The target was a DUF2452 domain-containing protein from a marine metagenome.

Target sequence: MTAMEHHANKQIESLKEQAKVLVKQAEEIKERVELAYLINNAKFGFKPVLLKTYYLYKKEETLILSLIAPTEWDSPYGECVAKVRQLGDSTWEKVKEDGKG

Starting nanobody, numbered sequentially along the chain: QVQLQESGGGLVQAGGSLRLSCVASGRTISNDLTVWFRQAPGKERKFVAAILDGLTEYAESVKGRFTISRDNAKNTVHLQMNSLKPEDTAVYYCHSRDESTGENYWGKGTQVTVSS

The predicted pose of the binder on its target:
């Protein structure tokens, strides 16, 4: 492989890595928008508080936001589809459980 | 060791009231999620009410009749049950989750029987 070919291959790989970062950023924005729509249509009987986490459940067409984790009950609200937290602008983010055994 | 002790159950006529208490020992539960569940004979355990910091959540079947509250000075969570119905007959369990560690604790339950 010539020096010219090696240099070009490195430039191509750099562009591929940059593209991966941009795709990830776009996916994160899409997820945030989707979550905002889901929670806007969910049923819940409490006023959410910042920095608290909640659990979003789905049964057929019904979405319900609950204080109770899926490990704490046999949920009457169906399957837990996300663990969520309200942000300061009243939008929502999905909370990830990294390293959970 | 952490213990949750339920009390206040008993026999009451339909339309009556009871006040259940869940007293914690071994740790402070003021910042816990505390949940009341109930289990009727031959049926699955069902959610009744939950409290976290002043946020409350109720099962639809008890809204307007039951009230969950917290007395931090006594390390106690209460369930005020009004307008009781025979279908409220069950063993009522107190459950508490430590929000910092994720650990869960359960009481042994208290029997509530509502006669028609």
């Amino acid at each position: 492989m010539t020096a010219m070919e090696h240099h070009a291959n490195k430039q191509i790989e750099s562009l591929k890595e940059q593209a991966k970062v941009l795709v990830k950023q776009a996916e994160e924005i899409k997820e945030r928008v989707e979550l905002a729509y889901l929670i806007n249509n969910a049923k819940f009987g409490f006023k959410p508080v910042l920095l608290k986490t909640y659990y979003l459940y789905k049964k057929e067409e019904t979405l319900i936001l609950s204080l109770i984790a899926p490990t704490e009950w046999d949920s009457p609200y169906g399957e837990c589809v996300a663990k969520v937290r309200q942000l300061g602008d009243s939008t929502w983010e999905k909370v990830k459980e990294d390293g959970k055994g | 060791q952490v213990q949750l002790q339920e009390s206040g159950g008993g026999l009451v006529q339909a339309g009556g009231s009871l006040r259940l208490s869940c007293v914690a020992s071994g740790r402070t539960i003021s910042n816990d999620l505390t949940v009341w569940f109930r289990q009727a004979p031959g049926k699955e355990r069902k959610f009744v009410a939950a409290i976290l910091d002043g946020l409350t959540e109720y099962a639809e079947s008890v809204k307007g009749r039951f009230t969950i509250s917290r007395d931090n000075a006594k390390n106690t969570v209460h369930l005020q049950m009004n307008s009781l119905k025979p279908e409220d007959t069950a063993v009522y369990y107190c459950h508490s989750r430590d929000e910092s560690t994720g650990e869960n604790y359960w009481g042994k339950g208290t029997q509530v029987t509502v006669s028609s």

All structures and outcomes here were computed rather than measured, so every statement about binding is a prediction from a modeled interface.

The first candidate made two changes in the binder's CDR2, L55R and T56L. Leu55 had rested against the target's Val49, Tyr54 and Leu67, while Thr56 only grazed its Gly45 and Phe46. In a word, the prediction was "better," and this became the current lead. Arg55 lay against the target's Phe46, Val49 and Leu67 and hydrogen-bonded to its Tyr54, as suits a long nonpolar stem with a polar tip. Leu56 stayed peripheral, and the binder's His95 gained a hydrogen bond to target Glu72. This comparison alone could not assign credit to either change.

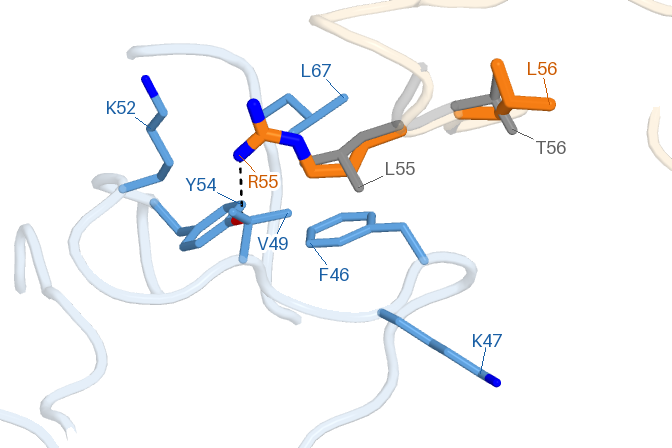
L55R and T56L with target Phe46, Val49, Tyr54 and Leu67, with old side chains in gray, new ones in orange and target residues in blue. In every panel, a dashed line is a polar contact in that particular model; only those that persist from model to model count as bonds in the text.

Next came L52F, at a CDR2 leucine that leaned on the target's Leu67. According to the prediction, it made the binder far worse at holding the target. The variant could not be placed with confidence; a rigid aromatic ring may have been too bulky beside that target leucine.

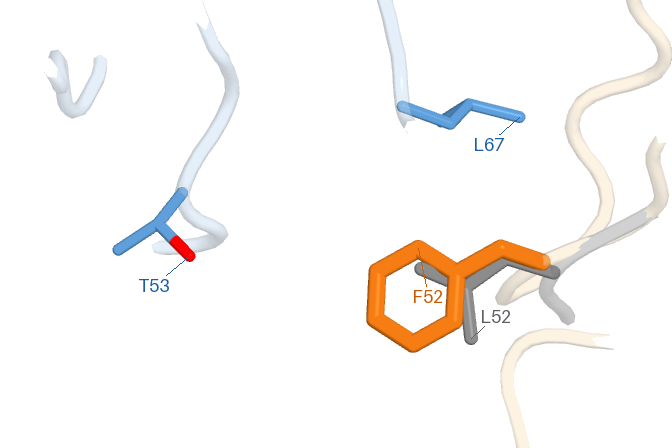
L52F, laid onto the earlier design's pose, with target Thr53 and Leu67.

L33V shortened a CDR1 side chain that touched the target's Leu67 and Ile68. We'd expect this variant to bind more weakly than the current lead. Its pose was uncertain, but valine plausibly lacked the reach to cover that hydrophobic pair.

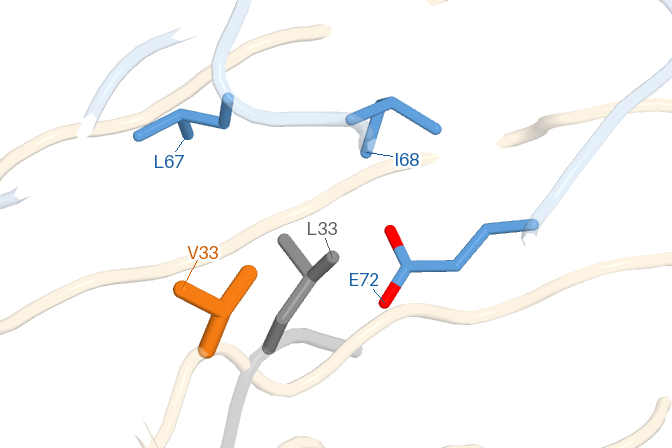
L33V with target Leu67, Ile68 and Glu72.

E57Q altered a CDR2 glutamate that sat against the target's Ser66 and hydrogen-bonded to Ser66, Tyr77 and the backbone of Leu67. I'd sum up the prediction as "far worse." No reliable pose emerged. Glutamine is nearly the same shape, but it loses the charge and trades an acceptor oxygen for a donor group, so the site probably depended on a carboxylate.

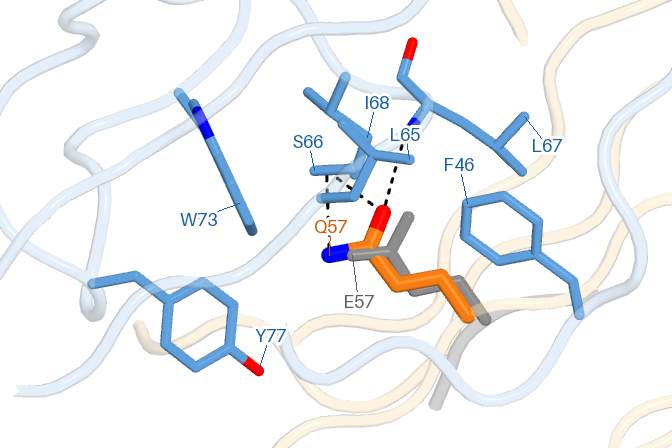
E57Q with target Ser66, Leu67 and Tyr77.

In CDR3, R97T replaced an arginine that lay along the target's Glu72 and formed a salt bridge with it. The predicted hold on the target became much poorer. The model found no convincing arrangement, and a short, neutral threonine presumably offered neither the reach nor the charge to engage that glutamate.

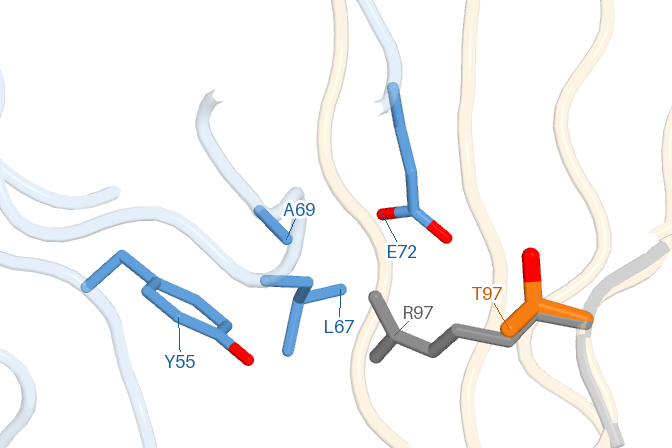
R97T, laid onto the earlier design's pose, with target Leu67, Ala69 and Glu72.

A50R put a long, charged side chain where a CDR2 alanine had nestled against the target's Ile68. Expected binding was far weaker than the current lead's. With no trustworthy pose, I could only infer that arginine crowded a tight, nonpolar spot.

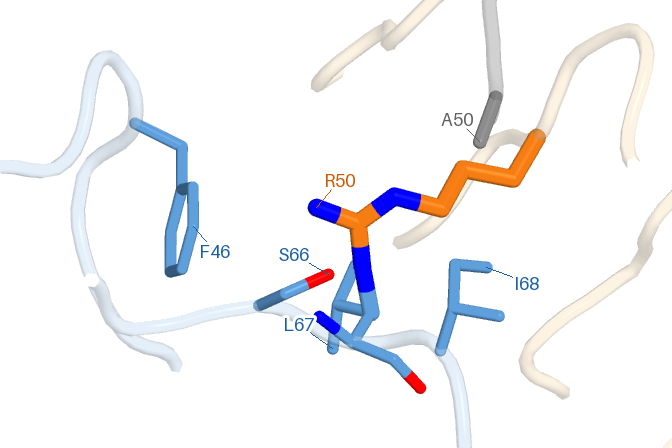
A50R with target Ser66, Leu67 and Ile68.

The next candidate combined R55F and E57I. The binder's Arg55 had contacted target Phe46, Val49, Tyr54 and Leu67, and its Glu57 had bonded to target Ser66, Tyr77 and the Leu67 backbone. The computed verdict was "far worse," and the complex was left unresolved. Isoleucine could not supply glutamate's hydrogen bonds, which was one likely cost, but the phenylalanine might also have contributed.

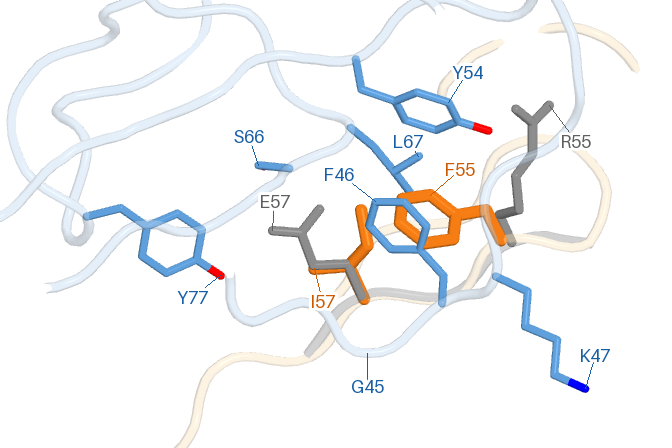
R55F and E57I, laid onto the earlier design's pose, with target Phe46, Tyr54, Ser66, Leu67 and Tyr77.

R55P exchanged that same arginine, hydrogen-bonded to target Tyr54, for a compact ring. By the prediction, the binder was no better or worse at holding the target, and Arg55 stayed. Pro55 still met the target's Phe46, Val49 and Leu67, and the binder's Glu57 now also pressed against that leucine. The lost hydrogen bond was apparently dispensable while the nonpolar patch remained covered.

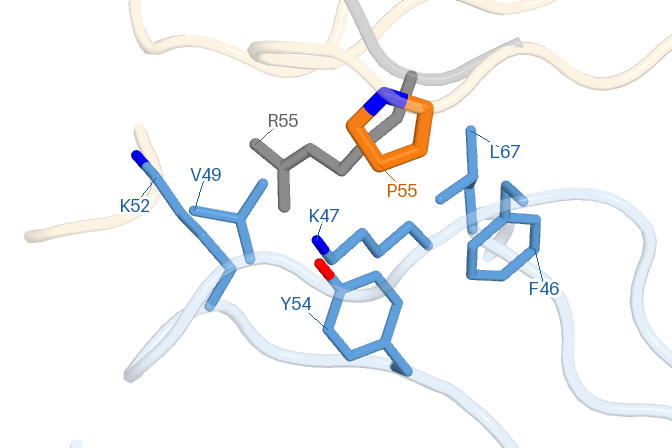
R55P with target Phe46, Val49, Tyr54 and Leu67.

L56V trimmed the binder leucine that only brushed the target's Gly45 and Phe46. We'd expect weaker binding than the current lead's. The variant had no dependable pose, and such faint original contacts did not explain the loss.

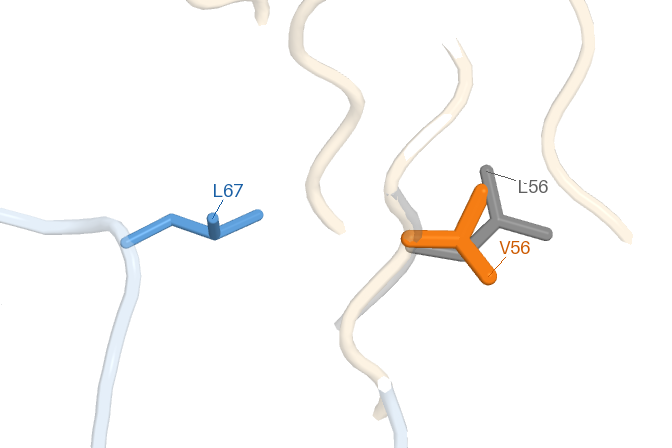
L56V with target Leu67.

L56I tried leucine's isomer at the same position, on the fringe of target Gly45 and Phe46. The prediction, in a word, was "worse." Ile56 skimmed those residues and target Leu67, so contacts again explained little. Isoleucine, valine and the original threonine all branch at the beta carbon, which may have suited the binder's local backbone less well than leucine did.

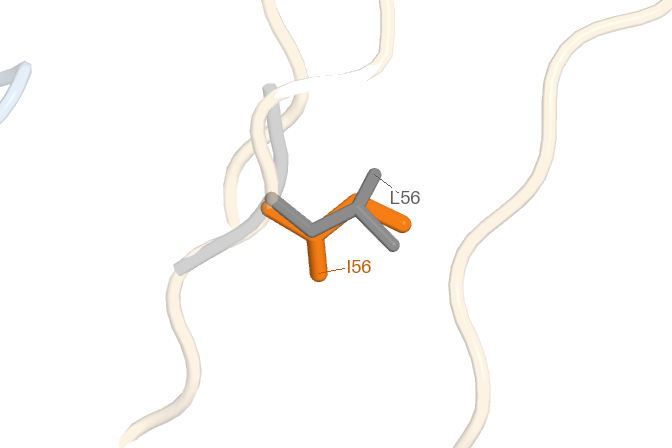
L56I, with no target residue close enough to be drawn.

R55L and R97K together replaced the binder arginines that bonded to target Tyr54 and Glu72, respectively. The model predicted a poorer hold on the target. Leu55 covered the target's Phe46, Val49, Tyr54 and Leu67, Lys97 kept the salt bridge to Glu72, and the binder's Asp53 paired with target Lys52. However, the binder's His95 lost its hydrogen bond to Glu72. Lysine may have organized that site less well than arginine, though the two changes were confounded.

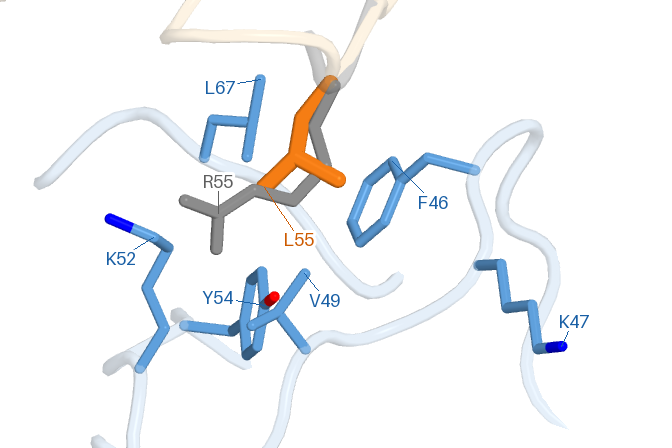
R55L with target Phe46, Val49, Tyr54 and Leu67.

R55M offered a flexible, uncharged side chain in place of the arginine lying across target Phe46, Val49 and Leu67. Expected binding was on par with the current lead's, and the change was not kept. Met55 touched those residues plus target Pro48 and Tyr54, while the binder's Ala50 lost contact with target Ile68. Wider nonpolar coverage seemed to bring no net benefit.

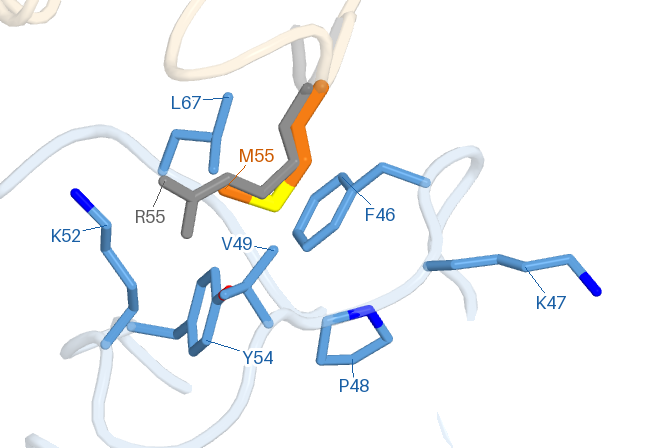
R55M with target Phe46, Pro48, Val49, Tyr54 and Leu67.

N104L changed a CDR3 asparagine that scarcely reached the target's Glu72. I'd sum up this prediction as "better," and the candidate became the current lead. Leu104 settled against Glu72. Glutamate has a nonpolar stem beneath its charge, and leucine probably gained by covering it, with the binder's Arg97 still supplying the salt bridge.

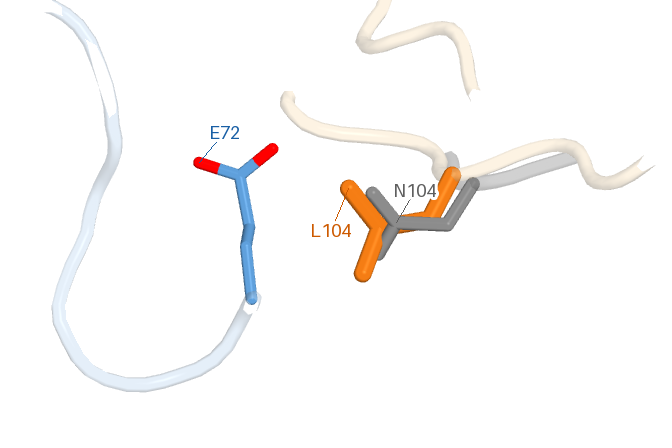
N104L with target Glu72.

R55L was then tried alone, removing the arginine that contacted target Phe46, Val49, Tyr54 and Leu67. The predicted grip on the target was essentially unchanged, so Arg55 remained. Leu55 touched the same residues without the hydrogen bond to Tyr54, and the binder's Asp53 paired with target Lys52. Although the background differed, this neutrality suggested that T56L had driven the first candidate's gain, and R97K the loss when it accompanied R55L.

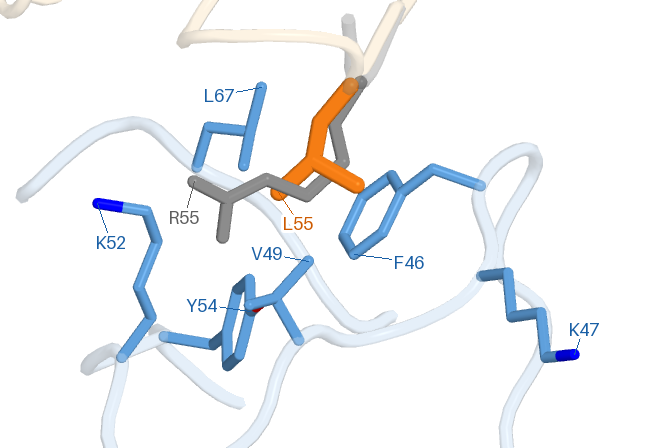
R55L with target Phe46, Val49, Lys52, Tyr54 and Leu67.

R55E reversed the charge of the binder side chain that spanned this patch and bonded to target Tyr54. We'd expect stronger binding than the current lead's, and this candidate took over. Glu55 preserved the contacts with target Phe46, Val49, Tyr54 and Leu67, hydrogen-bonded to Tyr54, and added a salt bridge to target Lys52. The binder's Asp53 also paired with that lysine, but it had done so in the neutral leucine variant too. Glutamate's own salt bridge was therefore the likelier source of the gain.

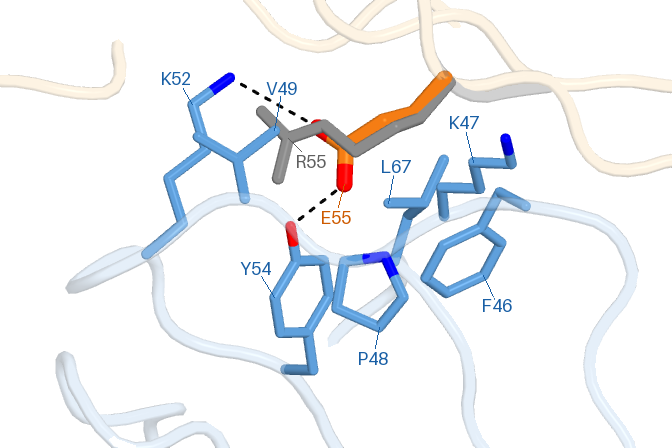
R55E with target Phe46, Val49, Lys52, Tyr54 and Leu67.

L52M and D53N changed the binder leucine resting on target Leu67 and the aspartate paired with target Lys52. The one-word prediction was "neutral," and neither was carried forward. Met52 maintained the Leu67 contact, while Asn53 only just reached the lysine. Flexible methionine apparently fitted where phenylalanine had not, and the binder's Glu55 may have made the aspartate's charge redundant, though opposing effects could have canceled.

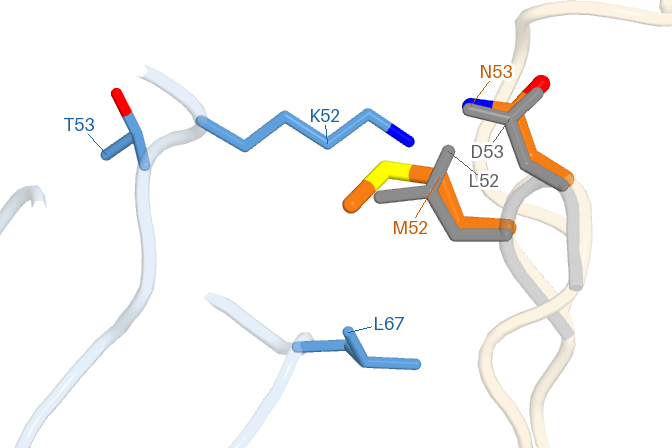
L52M and D53N with target Lys52, Thr53 and Leu67.

E55F placed an aromatic ring where the binder's glutamate had covered the nonpolar patch and bonded to target Lys52 and Tyr54. According to the prediction, the binder became far worse at holding the target. Phe55 retained contact only with target Phe46, and the binder's Leu52 now touched target Lys52. Since leucine, methionine and proline had been tolerated here, the lost polar bonds were probably only part of the cost, with the bulky ring also fitting poorly.

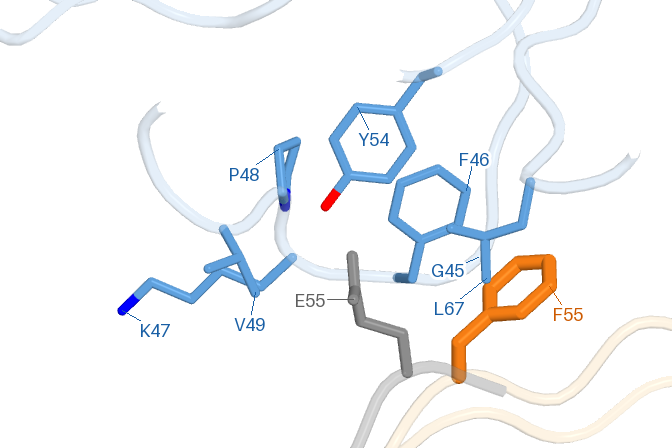
E55F with target Phe46, Val49, Tyr54 and Leu67.

V35A and R97D came next. The binder's Val35, in CDR1, had touched target Ile68, while its Arg97 had bonded to target Glu72 and the Leu67 backbone. Expected binding fell far below the current lead's, and no credible pose was found. Aspartate would bring like charge toward Glu72, and alanine would cover less of Ile68; either could have hurt.

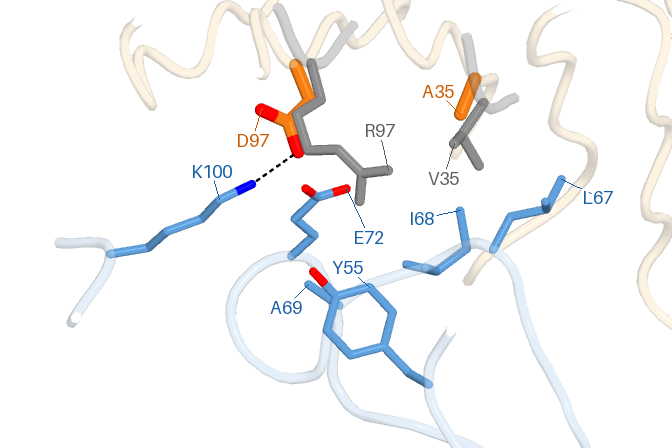
V35A and R97D with target Leu67, Ile68 and Glu72.

V35A was also paired with R97Y, again altering the binder's contacts with target Ile68, Glu72 and the Leu67 backbone. My summary of the prediction would be "far worse." The placement was too uncertain to interpret. Tyrosine could not replace the salt bridge, consistent with the threonine result, but V35A was never isolated and its share remained unknown.

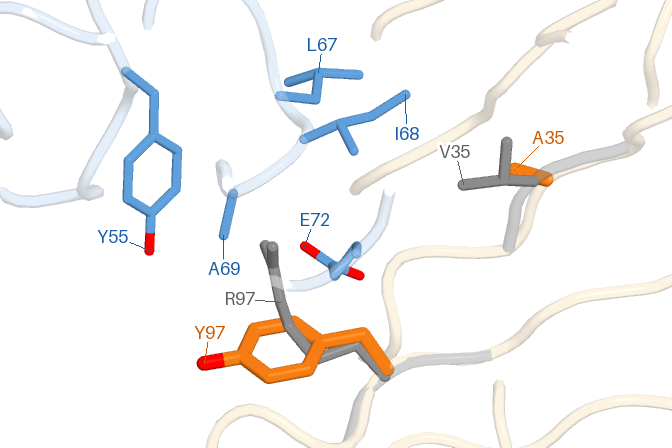
V35A and R97Y, laid onto the earlier design's pose, with target Leu67, Ile68 and Glu72.

The best design overall was the R55E candidate, which carried L55E, T56L and N104L relative to the start. Its predicted binding was far better than the starting nanobody's, and its modeled interface was moderately confident.

Final sequence: QVQLQESGGGLVQAGGSLRLSCVASGRTISNDLTVWFRQAPGKERKFVAAILDGELEYAESVKGRFTISRDNAKNTVHLQMNSLKPEDTAVYYCHSRDESTGELYWGKGTQVTVSS

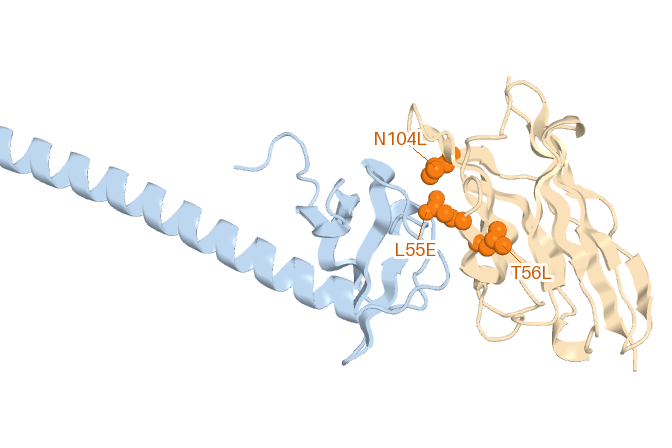
The whole final complex, with the target in pale blue, the binder in pale orange and side chains that differ from the start as orange spheres.

For this target, the predictions favored closely fitted nonpolar side chains around its Leu67 and Ile68: leucine at binder position 33, alanine at 50, and leucine or perhaps methionine at 52. The binder's Val35 completed that patch, and its framework Phe37 and Phe47 met target Trp73, although none of these was tested alone.

Around that core, the predictions favored specific polar partners: binder Glu57 for the target's Ser66, Tyr77 and Leu67 backbone, and binder Arg97 for its Glu72, supported by the binder's His95 and Leu104. Binder position 55 accepted several side chains but did best with glutamate, which covered the patch around target Phe46 and Val49 while bonding to Lys52 and Tyr54. Leucine was preferred at binder position 56 despite little direct contact. The changes to avoid, by these predictions, were phenylalanine at 52 or 55, arginine at 50, a shorter side chain at 33, beta branching at 56, and loss of the carboxylate at 57 or the arginine at 97.